A lone phenylalanine stands out among the arginines and other polar residues at this site on the target, ribosomal RNA large subunit methyltransferase H. Facing the site are two helices of an 88-residue minibinder. Every structure and outcome here is computed, so treat each as a plausible estimate that has not been measured.

Target sequence: MQFCRSTMEILLATIRPRRSAASEPDAQLLQRYIQRSSRYVPCEQREFSSEAALFAHLDRPARRTTPYLILTDSRGKQMSSEEFASTLGGVQDSGVQQVVMAIGPADGWSPEALRRASLTVAFGRITLPHELAAVVASEQIYRALTIRAGHPYHHGH

Starting binder: NEAAIAKTRQQIKGTKDEITYTIAKIAKDQADLAAAQAKAASGKGDEETYERIGYLKGKIARLKKELPELQVMLINLQAKLATLLANN

Each variant adds one mutation to the incumbent, the best binder so far.

## Variant 1: T15I

Here is the prediction for T15I: binding is flat. On the binder's first helix, threonine and isoleucine alike only graze target Ala56, so the greasier side chain finds little to cover. Thr15 stays.

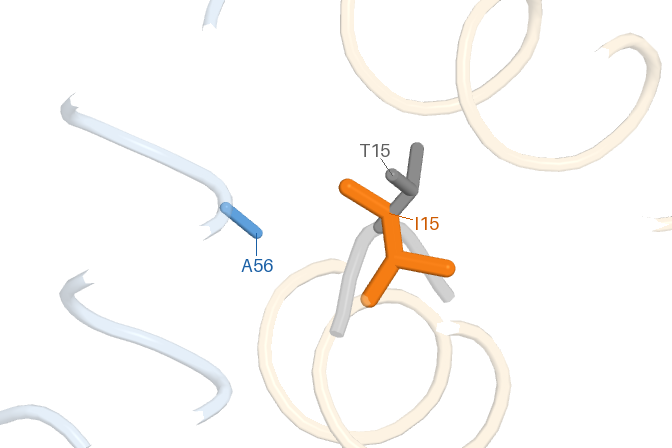
T15I beside target Ala56, with the old side chain in gray, the new one in orange and target residues in blue. Here and below, any dashes link polar atoms that lie close in one sampled model; only those that persist from model to model count as bonds in the text.

## Variant 2: E18H

Predicted binding by the E18H variant resembles that of the incumbent. Glu18, on the binder's first helix, rests against target His57 and forms a salt bridge with Arg60. Histidine gives up that bridge but lies against target Phe48, Ala53 and His57, hydrogen bonding to the last. Gains and losses may cancel, and Glu18 stays.

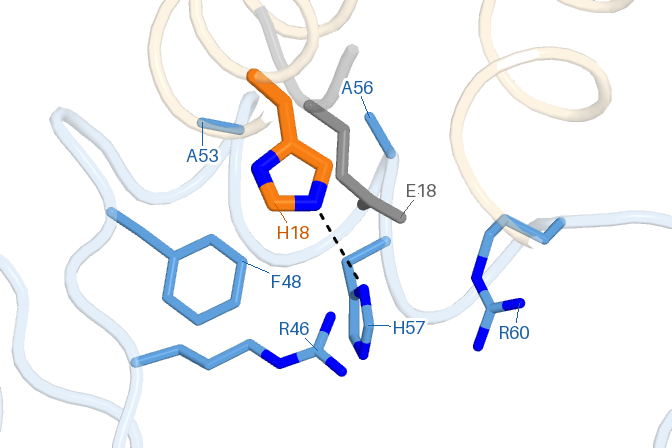
E18H with target Phe48, Ala53, His57 and Arg60.

## Variant 3: Y21D

For the binder carrying Y21D, modelled association with the target is strongly favored over the incumbent's. Tyr21, on the first helix, merely brushes the target strand from Gln45 to Glu47. Aspartate hydrogen bonds to both the backbone and side chain of target Ser49 and pairs with target Arg18. A short carboxylate seems to suit these donors much better than a bulky ring.

Elsewhere, binder Lys25 and Tyr55 gain hydrogen bonds to the strand's backbone, while binder Glu18 trades its bridge to target Arg60 for contact with Ala53. Y21D is carried forward.

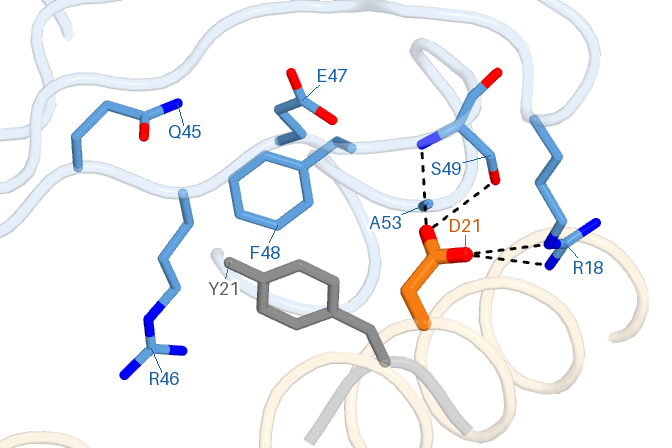
Y21D with target Arg18, Ser49 and the stretch from Gln45 to Phe48.

## Variant 4: E51Q

When E51Q is introduced, the complex is predicted to be about as tight as before. On the binder's second helix, a salt bridge to target Arg39 becomes a neutral hydrogen bond, suggesting that the charge is dispensable. Glu51 stays.

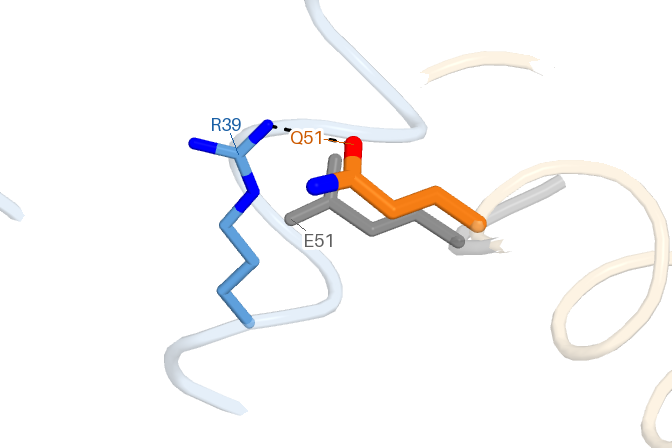
E51Q beside target Arg39.

## Variant 5: E18M

The E18M variant's computed binding parallels the incumbent's. Binder Glu18 already lies against target Phe48, Ala53 and Ala56, and methionine adds His57. Changes elsewhere may offset this: binder Thr22 gains a hydrogen bond to target Arg46, but binder Lys25 loses its bond to the strand and Tyr55 loses some packing. The mutation is dropped.

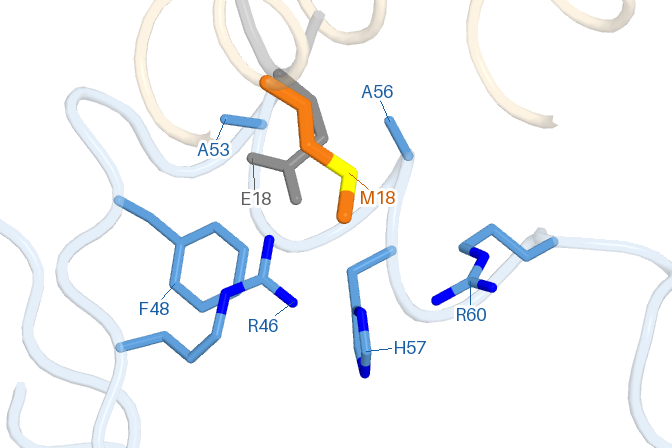
E18M with target Phe48, Ala53, Ala56 and His57.

## Variant 6: G14F

Should G14F be made, recognition of the target is expected to deteriorate sharply. Gly14, on the binder's first helix, skims target Ala52, Ala53 and Ala56, and phenylalanine presses against them. Binder Asp21 loses its bond to the backbone of target Ser49, and binder Glu18 exchanges target Phe48 and Ala53 for polar contacts. The ring probably acts as a wedge, making contact at its neighbors' expense. Gly14 stays.

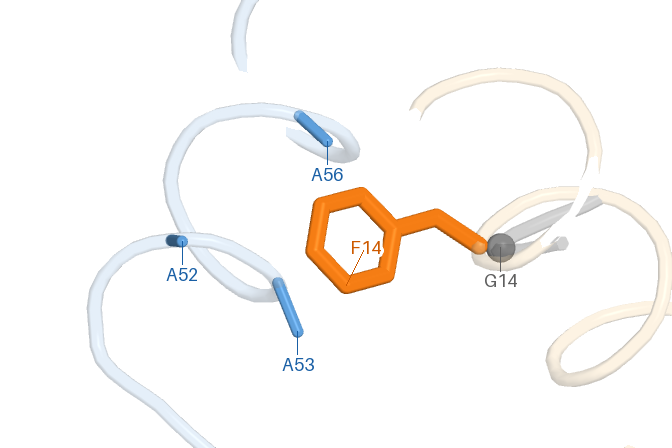
G14F with target Ala52, Ala53 and Ala56, the old binder laid onto the new pose.

## Variant 7: K25Q

The call for K25Q is that predicted binding is up. From the first helix, both lysine and glutamine hydrogen bond to the backbone of target Glu47, so that contact does not explain the gain. Shedding a positive charge near an arginine-rich surface may help. Binder Glu18 also regains target His57 and Arg60, although some second-helix contacts lapse. K25Q joins Y21D in the incumbent.

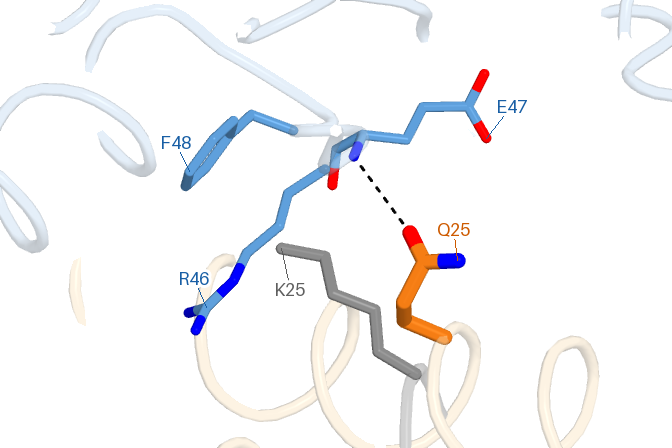
K25Q with target Arg46, Glu47 and Phe48.

## Variant 8: E18V

Binding by the E18V variant is modelled as similar to the incumbent's. Valine keeps contact with target Phe48 and Ala53 but loses glutamate's hold on His57 and Arg60. Binder Glu69 picks up a salt bridge to target Arg60, perhaps compensating. Valine is not adopted.

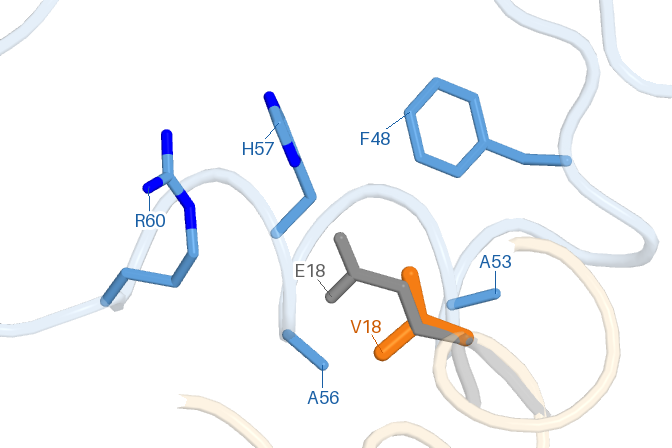
E18V with target Phe48, Ala53, His57 and Arg60.

## Variant 9: E18L

For the binder carrying E18L, association is predicted to be favored over the incumbent's. Leucine gives up glutamate's polar bonds to target His57 and Arg60, and covers Phe48, Ala53, Ala56 and His57. Binder Glu69 and Met73 gain contacts too, but they also did so with valine.

The likelier explanation is fit to this largely nonpolar patch: leucine reaches further than valine and is less flexible than methionine, though methionine was tried on an earlier incumbent. E18L is carried forward.

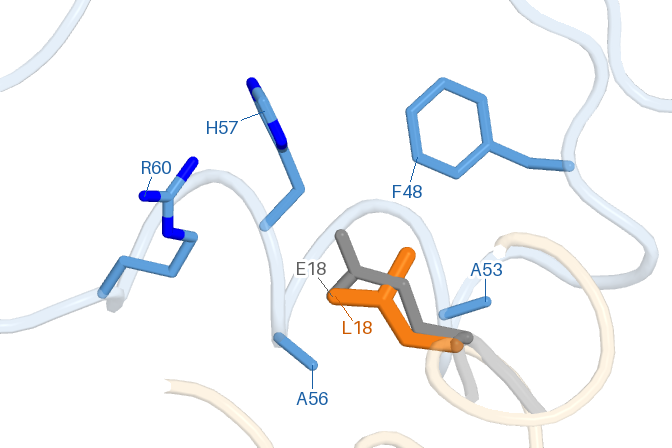
E18L with target Phe48, Ala53, Ala56, His57 and Arg60.

## Variant 10: D17A

With D17A introduced, the computed strength of the complex is essentially no different. Asp17, on the binder's first helix, hydrogen bonds to target Ser50, whereas alanine only brushes that area. The bond appears to contribute little. Asp17 stays.

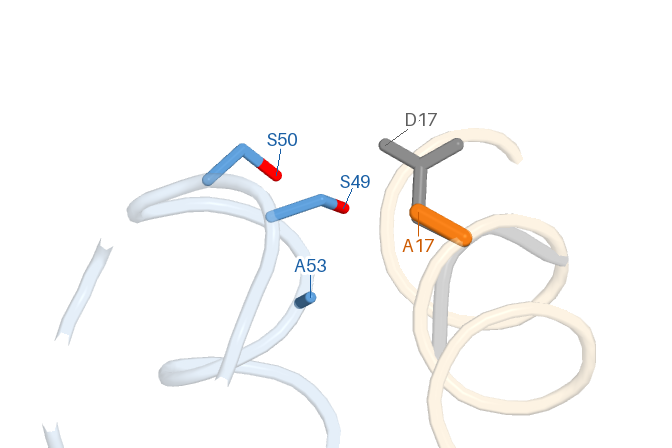
D17A with target Ser49, Ser50 and Ala53.

## Variant 11: E51W

The E51W variant's predicted binding matches the incumbent's. Tryptophan abandons the bridge to target Arg39 and settles on Ile34 and Gln35. Binder Arg52 and Tyr55 lose their own contacts with that glutamine, so the ring may simply replace existing packing. Glu51 stays.

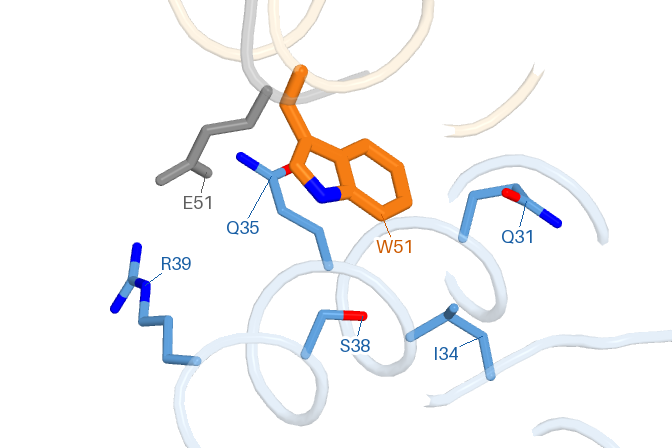
E51W with target Ile34, Gln35 and Arg39.

## Variant 12: D21K

Should D21K be made, recognition is predicted to fall steeply. Binder Asp21 nestles against target Phe48 and Ser49 and hydrogen bonds to the serine. With lysine, the binder cannot be placed reliably, so there are no new contacts to interpret. Presumably a long, positive side chain that cannot accept hydrogen bonds is a poor match here. Asp21 stays.

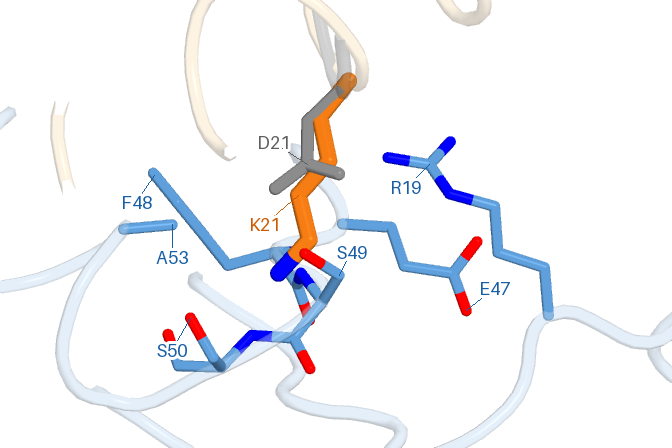
D21K laid onto the earlier design's pose, with target Arg19, Phe48 and Ser49.

## Variant 13: A24E

For A24E, the forecast is that binding holds level. Ala24, on the binder's first helix, has no steady partner, while glutamate reaches target Arg18. Salt bridges at an interface's edge often yield little because water competes for both charges, which may apply here. Ala24 stays.

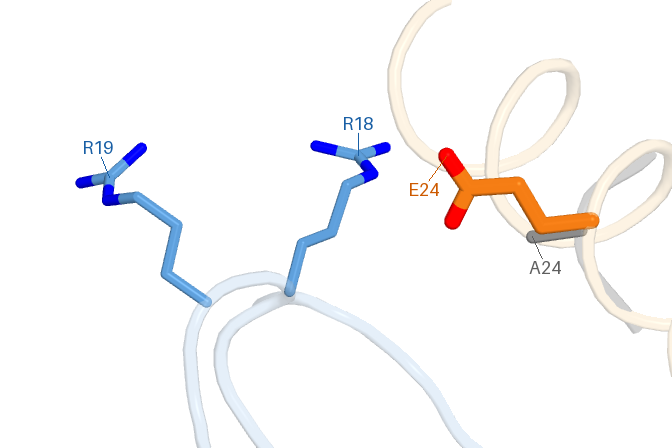
A24E with target Arg18 and Arg19.

## Variant 14: D17M

Computed binding by the D17M variant is close to that of the incumbent. Methionine leans on target Ser50 in place of aspartate's hydrogen bond, apparently an even exchange. The incumbent is unchanged.

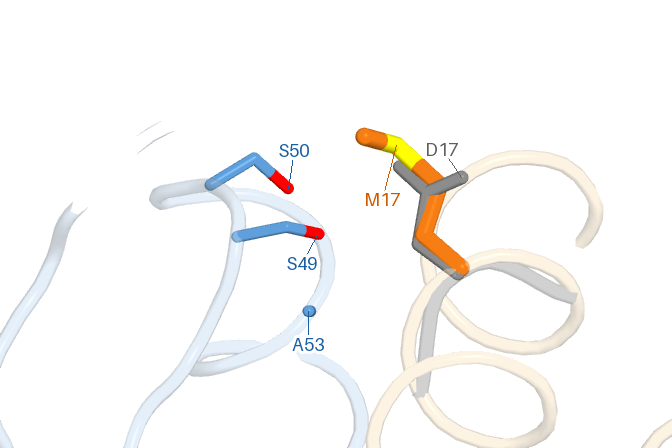
D17M with target Ser49, Ser50 and Ala53.

## Variant 15: D21A

For the binder carrying D21A, predicted association is disfavored relative to the incumbent. Alanine scarcely reaches target Glu47 and loses both the packing against Phe48 and the hydrogen bonds to Ser49. Since it brings neither bulk nor positive charge, the decline suggests that aspartate's own contacts matter. Asp21 stays.

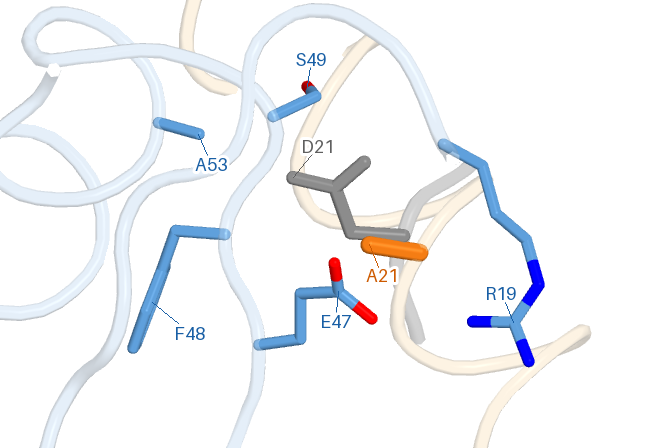
D21A with target Glu47, Phe48 and Ser49.

## Variant 16: D17S

When D17S is introduced, the modelled complex is about equally tight. Although serine can hydrogen bond, it does not reproduce aspartate's bond to target Ser50 and only skims the surface. That bond again looks optional, and the incumbent stands.

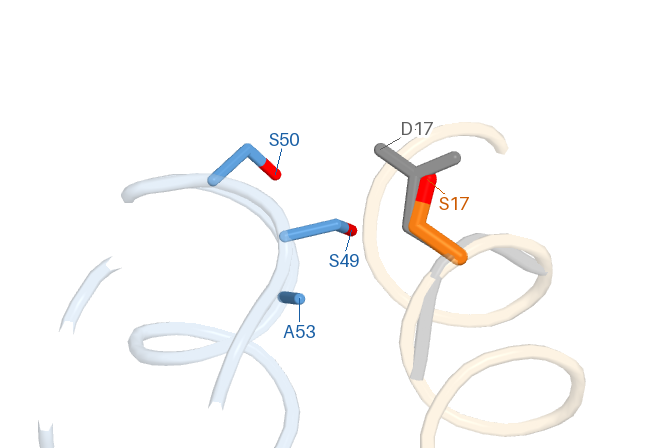
D17S with target Ser49, Ser50 and Ala53.

## Variant 17: E51Y

The E51Y variant's binding is expected to parallel the incumbent's. Tyrosine lies against target Arg39 where glutamate formed a salt bridge. Aromatic rings often pair well with arginine, and here the two interactions seem interchangeable. Glu51 stays.

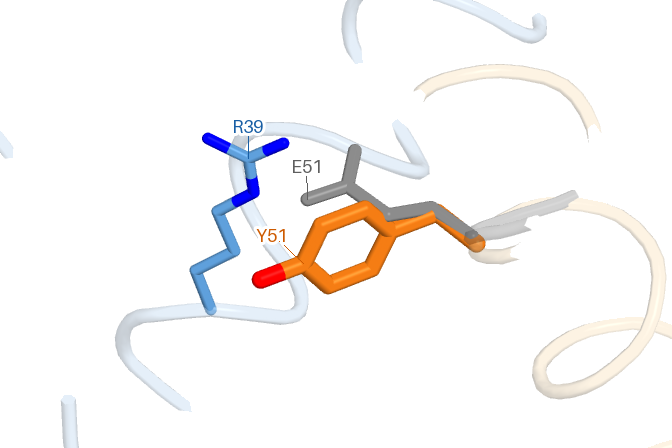
E51Y beside target Arg39.

## Variant 18: A24K

Should A24K be made, recognition is predicted to continue much as before. Where alanine had no stable contact, lysine just grazes target Arg18. It probably has room to turn its like charge toward solvent. Ala24 stays.

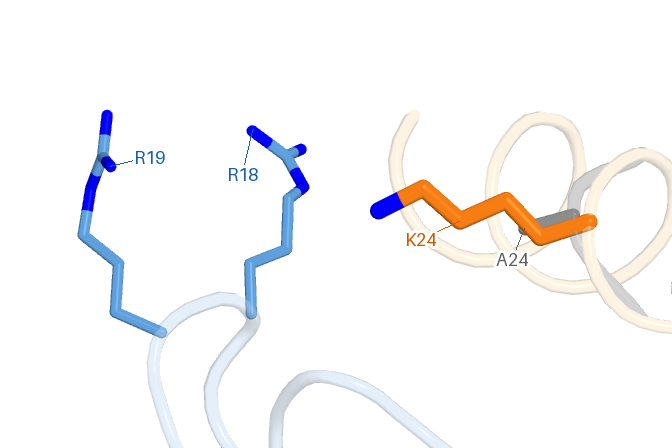
A24K with target Arg18 and Arg19.

## The final design

The best design carries Y21D+K25Q+E18L. Its interface is confidently modelled, and its predicted binding is far better than that of the starting binder.

Final binder: NEAAIAKTRQQIKGTKDLITDTIAQIAKDQADLAAAQAKAASGKGDEETYERIGYLKGKIARLKKELPELQVMLINLQAKLATLLANN

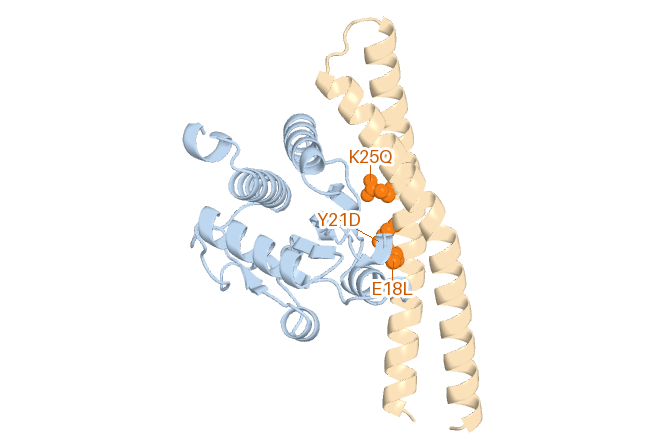
The whole final complex, with the target in pale blue, the binder in pale orange and the side chains from Y21D+K25Q+E18L as orange spheres.

On the binder's first helix, the predictions favor aspartate at position 21 to hydrogen bond with target Ser49, leucine at 18 to cover the patch around target Phe48, and neutral glutamine at 25 to meet the backbone of target Glu47.

The second helix supplies further contacts, mostly untested by mutation. Binder Tyr55 and Lys59 bond to the backbone of target Gln45, and binder Leu70 and Met73 rest against target Arg60. Binder Glu48, Glu66 and Glu69 pair with the target's arginines.

Binder positions 17, 24 and 51 tolerate every replacement tried, as does 15 in its single test, with no predicted gain. The predictions argue against tyrosine, lysine or alanine at 21, and against a bulky ring at 14, where glycine appears to let the binder sit close to the target.